The starting design is a helical minibinder of 73 residues that rests its second and third helices against the target, an SGNH/GDSL hydrolase family protein from the PVC group.

Starting design: NKEELIREVKEFVEDVLEEMKSFDEEDYRRHKPIILALAKIKLEEAKKKNLKEAREIVREFKRFVRRILRAAQ

Target: MIGDSVSRGYTLAARVALQRKANVHRAPENCGPTANGIKKMEVWLGEGKWDVIHFNFGIHDRKTSTKDYENRLELIVKQLKATGAKLIWASTTPIPPDTKDGPEATTSIIEKNRIAADIMKKNMVHVNDLFDFITPQLSKVQNPMDVHFKGEGYDMLGKQVALKIEEILKTK

In silico complex, binder last:
């Protein structure tokens, strides 16, 4: 699994839900923005053969131009496809409008999700729409003024991640 | 007619935001920027499509926003 500190939060719940079904490995801590993905993907993948790669880049790209985000994510997807693994892109979960980056960051990740979804459709990458999944519950499960979730929110996200990984592991 | 779809989306969003505010101010504050940004993006997509595809975009948008409203209640 590749992604930021939010993805680290739901990785634990996903690993529990996948117990006895899959070995879940996570890249080093916070993967950061797409620019880091360009630089570090080879290190994060190591020499392992991966059946499924579940990945996200978004929250740390909230101030990245749409052009740079699109170009960098296309390169990342090309690199991931070259592994031969089945790919699942997770959409970026909401940034609360009352964070220090304001409503602009909220709008930014929504536009970046649209850009990323178009890239994934073009490259036949599977989509796990965590944004759609969690958005109705935000006031209950997301921390105030924070991109991170309460334990219940991470449990919900982790179960959804596990379900999608299981589904894709069963395809040929 | 696409002009009718645009008016439909704007009225729908106004109605939903008003209803959400009446139930829970925190849900309203969190979701308003999300709903407005999605509406803008979905209308831009619909303008680029034929009428059949544009109607489907609007239908899916409304379905998602109704899920948000239902969860607030």
């Amino acid at each position: 699994m590749i992604g930021d500190s939010v993805s680290r939060g739901y990785t634990l719940a996903a690993r529990v839900a996948l117990q006895r079904k899959a070995n879940v490995h996570r890249a080093p801590e916070n993967c950061g923005p797409t620019a880091n993905g360009i630089k570090k993907m080879e290190v994060w993948l190591g020499e392992g053969k991966w059946d499924v790669i579940h990945f996200n880049f978004g929250i740390h790209d909230r101030k990245t131009s749409t052009k740079d985000y699109e170009n960098r994510l296309e390169l990342i997807v090309k690199q991931l496809k070259a592994t031969g693994a089945k790919l699942i892109w997770a959409s970026t979960t909401p940034i609360p409008p009352d964070t220090k980056d304001g409503p602009e960051a909220t709008t930014s990740i929504i536009e970046k999700n649209r850009i990323a979804a178009d890239i994934m459709k073009k490259n036949m990458v599977h989509v796990n729409d965590l944004f759609d999944f969690i958005t109705p519950q935000l006031s209950k499960v997301q921390n105030p003024m924070d991109v991170h979730f309460k334990g219940e929110g991470y449990d919900m996200l982790g179960k959804q991640v596990a379900l999608k990984i299981e589904e894709i592991l069963k395809t040929k | 007619n696409k002009e009718e779809l645009i008016r439909e989306v704007k009225e729908f969003v106004e109605d939903v935001l008003e209803e959400m505010k009446s139930f829970d101010e925190e849900d309203y504050r969190r979701h308003k920027p999300i709903i407005l940004a999605l509406a803008k993006i979905k209308l831009e997509e619909a303008k680029k499509k034929n009428l059949k595809e544009a109607r489907e975009i609007v239908r899916e948008f409304k379905r998602f926003v109704r899920r948000i409203l239902r969860a607030a209640q």

All structures and binding effects here are computed, and none of these binders has been made or measured.

On the binder's helix 2, I34, L38 and I41 gather around target I110, while D27, R30 and H31 form hydrogen bonds along the target stretch from T135 to N143. On helix 3, F64, I68 and A71 cover the surface around target T135 and P136, and R67 forms a salt bridge with target D132.

What happens when E26R and I34L are made together in helix 2?

The modelled interaction gets much weaker. Binder residue 26 only grazes the target, at S139 before and P144 after. Leucine at 34 keeps target P94, I110 and F131 but trades T135 for T106, and binder R30 loses its backbone hydrogen bonds to the target. Leucine's different branching may unsettle the helix, though neither substitution is tested alone.

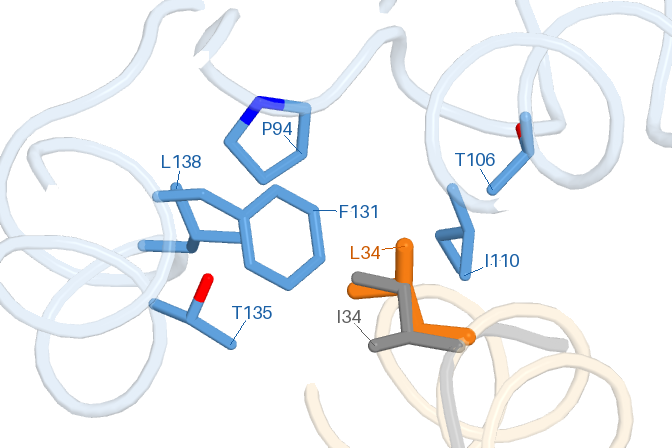
I34L is shown with the old side chain in gray, the new one in orange, and target residues including P94, I110 and F131 in blue. The close-ups each come from a single predicted structure, whose polar contacts are dashed; the discussion ignores those that don't recur across predictions.

Does N1G, at the binder's N-terminus, make a difference?

It is predicted to be harmless. Neither asparagine nor glycine holds a contact with the target. Without a gain, the starting design remains the incumbent, the best so far.

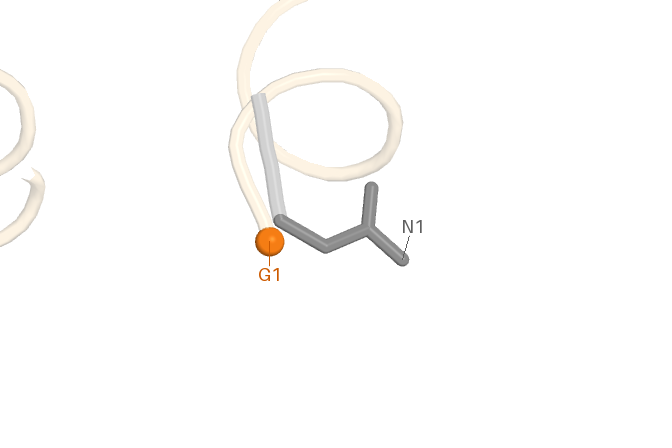
N1G is shown with no target residue close enough to draw.

How about reversing a charge in helix 1 with E11R?

Predicted binding is about the same, probably because neither side chain engages the target. The substitution is not kept.

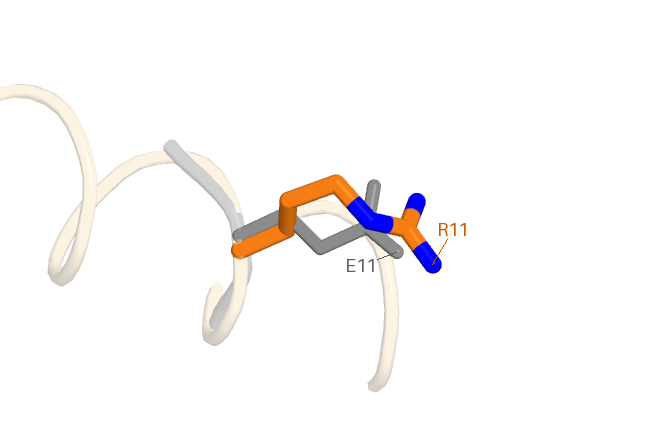
E11R appears with no target residue in range.

What does K47R do in helix 2?

It leaves the modelled interaction essentially unchanged. The positive charge is preserved, neither residue settles against the target, and the incumbent stays.

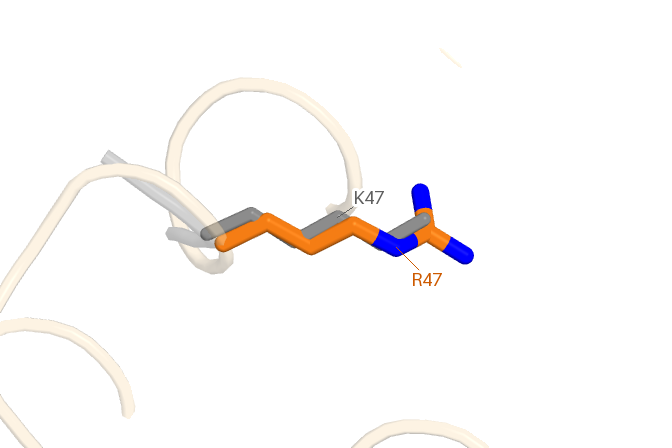
K47R is pictured without nearby target residues.

How does a candidate with E26L and R67H fare?

The pair is predicted to be harmful. Leucine makes fuller contact with target S139. Histidine still touches target P136, but loses arginine's salt bridge to D132 and hydrogen bond to its backbone. Being shorter and mostly uncharged, it is the likelier cause.

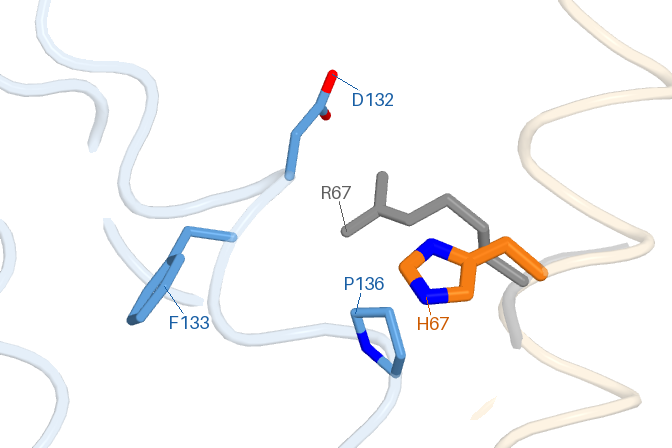
R67H is shown beside target D132, F133 and P136.

What if helix 2 takes I34F and L38Q?

The modelled interaction becomes far weaker, and the binder cannot be placed reliably, so its new contacts are unknown. Both original residues meet target I110. Phenylalanine may crowd that hydrophobic patch, and glutamine may be too polar for it.

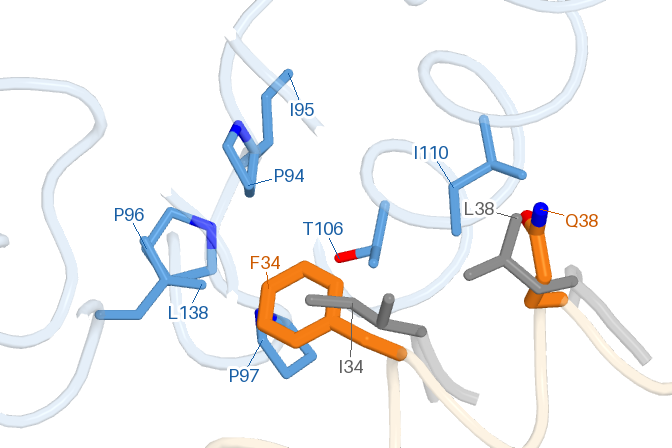
I34F and L38Q are shown with target residues including P94, T106 and I110.

Can glutamine stand in for histidine, as in H31Q?

The swap is predicted to be harmless, though it is not adopted. Glutamine keeps this helix 2 position's hydrogen bond to the backbone of target T135, which may be why little changes even as binder I34 slips off target F131.

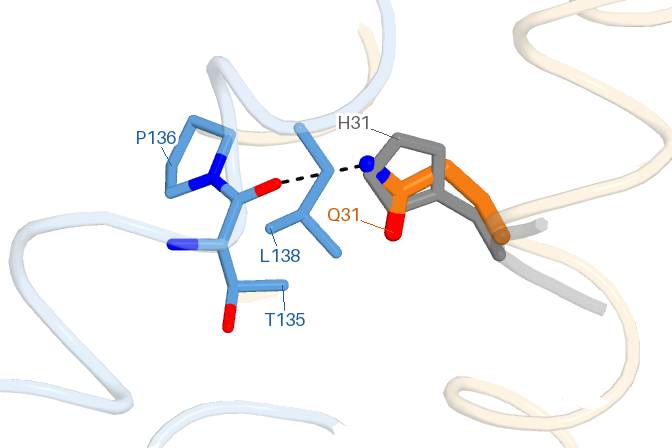
H31Q is shown next to target T135, P136 and L138.

What comes of pairing P33V with I34W?

Predicted binding falls sharply, and no dependable bound arrangement emerges. Tryptophan is plausibly too bulky for the space isoleucine fills among target P94, I110, F131 and T135. This candidate alone cannot separate that effect from replacing the proline beside target P97.

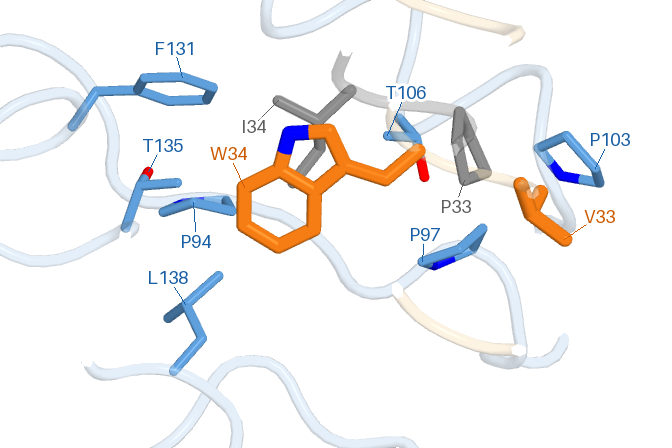
I34W and P33V are shown with target residues including P94, P97 and F131.

And what of P33V with F64L?

The modelled interaction gets stronger, and this candidate becomes the incumbent. Valine keeps target P97 and also reaches P103 and T106. On helix 3, leucine keeps target D132 and exchanges F131 and T135 for P136, while binder L38 picks up F131. Broader nonpolar contact may outweigh binder R30's lost hydrogen bonds to the target backbone, but neither substitution can take sole credit. Valine's acceptance here points to tryptophan as the previous candidate's problem.

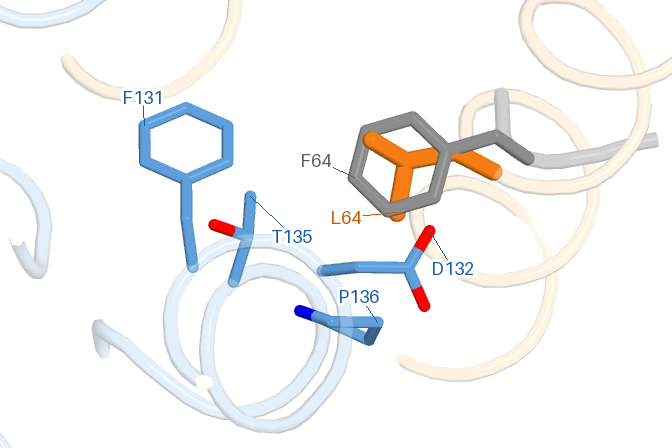
F64L is shown with target F131, D132, T135 and P136.

Do S22K and D27N alter the picture?

Together they are predicted to be harmless, and neither is retained. Position 22, on helix 1, has no lasting target contact. Asparagine at 27 loses the hydrogen bond to target S139, but binder R30 regains contact with S139 and the Q142 backbone, perhaps compensating.

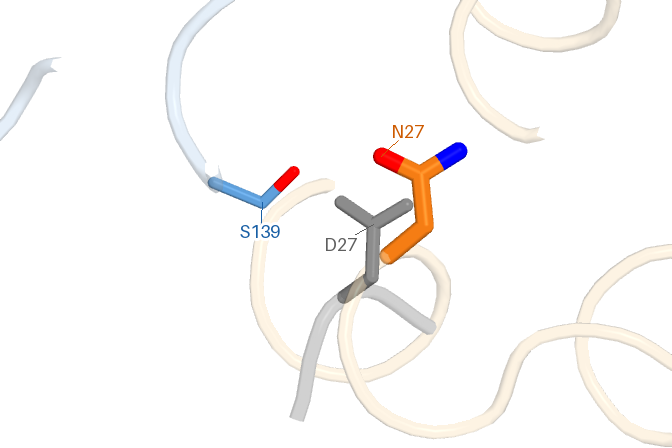
D27N is shown beside target S139.

What is the effect of E26Q with R30Y?

The modelled interaction weakens. Glutamine removes a negative charge near target D98, which ought to help. Tyrosine, however, keeps target L138 without arginine's hydrogen bond to Q142, and binder E44 now lies near the similarly charged target E111. These costs may exceed the relief.

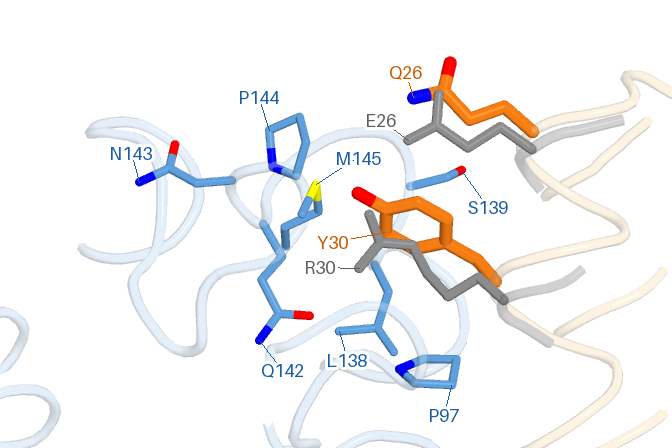
R30Y and E26Q are shown with target residues including L138, S139 and Q142.

How does the incumbent respond to H31Y?

This substitution is predicted to be harmful. The hydrogen bond to target T135 disappears, and the binder sits differently, with tyrosine against target T107 and I110. The larger ring probably cannot bond where histidine and glutamine do.

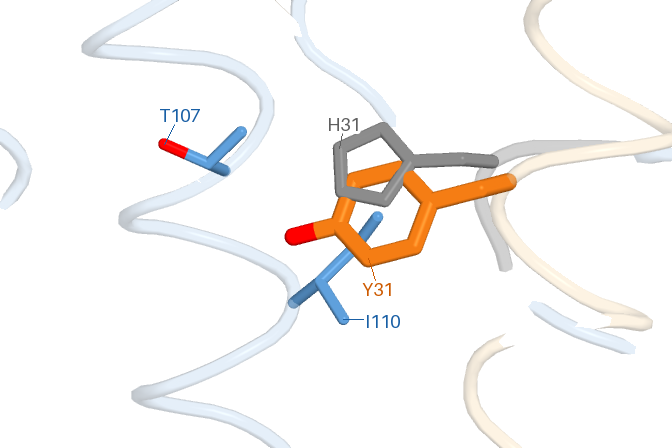
H31Y is shown near target T107 and I110, with the old binder laid onto the new pose.

Does M20L in helix 1 matter?

It is predicted to be helpful and joins P33V and F64L in the incumbent. Neither methionine nor leucine stays in touch with the target. Binder R30 gains packing against target S139 as D27 loses it, but the contacts do not explain the improvement.

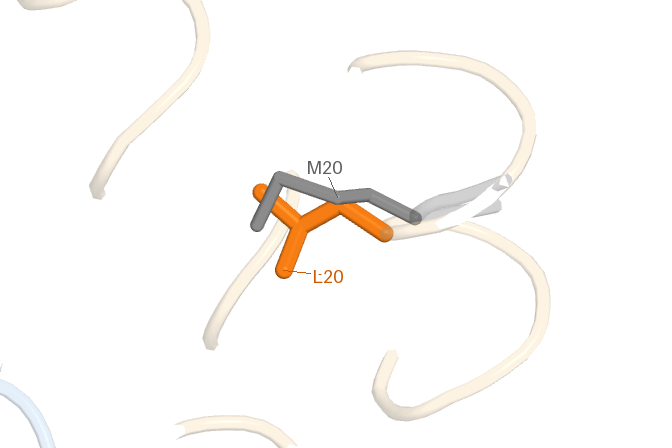
M20L is shown with no target residue near enough to include.

What does H31Y do with L20 in place?

The modelled interaction gets much weaker. Tyrosine again leaves target T135 for T107 and I110, and binder D27 and R30 lose their hold on target S139. The repeat suggests that the problem lies with tyrosine itself.

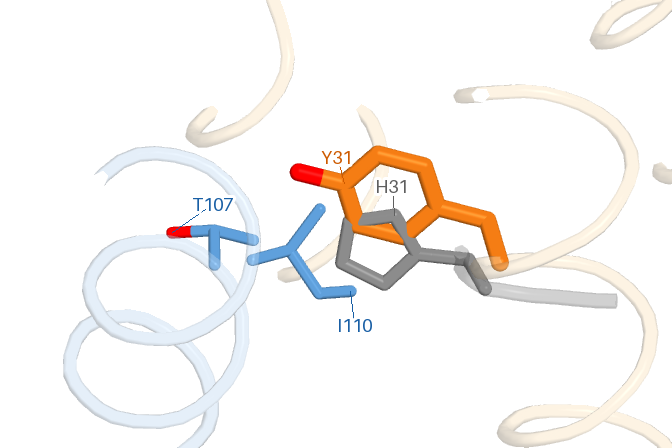
H31Y appears beside target T107 and I110, with the old binder superimposed on the new pose.

What follows from I41E in helix 2?

It is predicted to be very harmful. Isoleucine lies against target I110, E111 and R114, whereas glutamate ends up near target D98, another negative charge. Losing nonpolar contact and introducing an acid beside E111 probably displaces the binder.

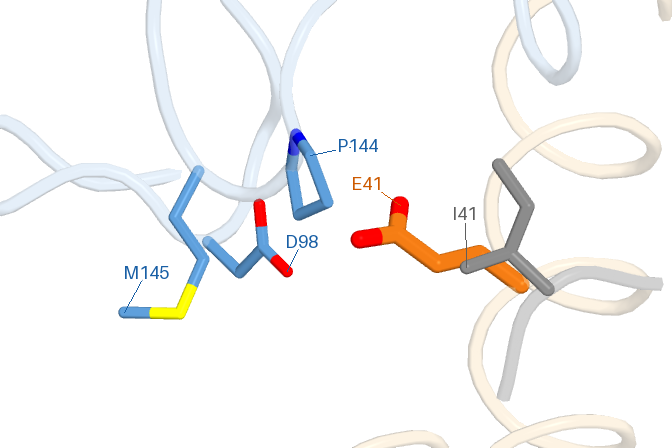
I41E is shown with target D98, P144 and M145, the old binder overlaid on the new pose.

How do R67Q and I68V work out in helix 3?

The modelled interaction gets weaker, so the incumbent stands. Valine preserves the contacts with target T135 and P136. Glutamine, like histidine earlier, keeps P136 but loses the salt bridge and hydrogen bond to target D132, again suggesting that arginine's charge and reach matter.

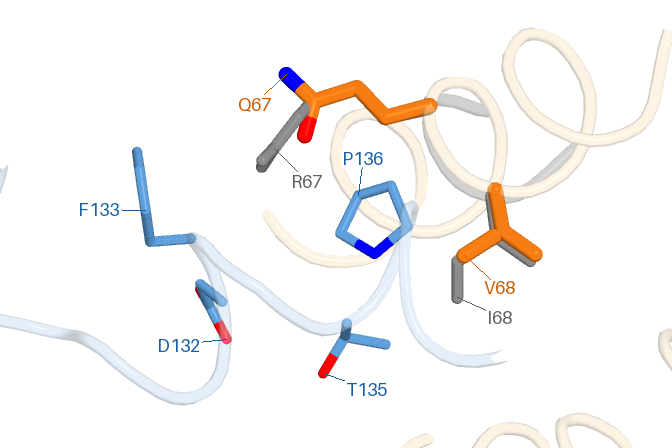
R67Q and I68V are shown with target D132, F133, T135 and P136.

Which design comes out best overall?

The one carrying M20L, P33V and F64L is predicted to bind more strongly than the start, with a confidently modelled interface.

Final design: NKEELIREVKEFVEDVLEELKSFDEEDYRRHKVIILALAKIKLEEAKKKNLKEAREIVREFKRLVRRILRAAQ

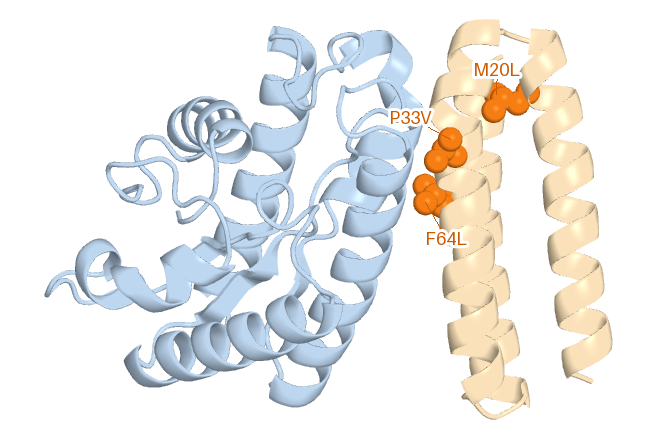
The final complex is shown with the target in pale blue, the binder in pale orange, and side chains that differ from the start as orange spheres.

What does this target want from a binder?

The predictions favor a nonpolar face of modestly sized side chains on helix 2: V33 against target P97, P103 and T106, I34 against P94 and F131, and L38 and I41 around I110. On helix 3 they favor L64, I68 and A71 around target P136, with arginine at 67 reaching D132. V33 and L64 are supported only as a pair, and L20 appears to help indirectly.

At the polar edge, they favor histidine or glutamine at binder position 31 to bond with the target's T135 backbone, and probably arginine at 30 for target Q142. They argue against tyrosine at 31 and glutamate at 41. Less directly, because those substitutions come in pairs, they also argue against replacing I34 with leucine or an aromatic residue, or giving up the positive charge of R67.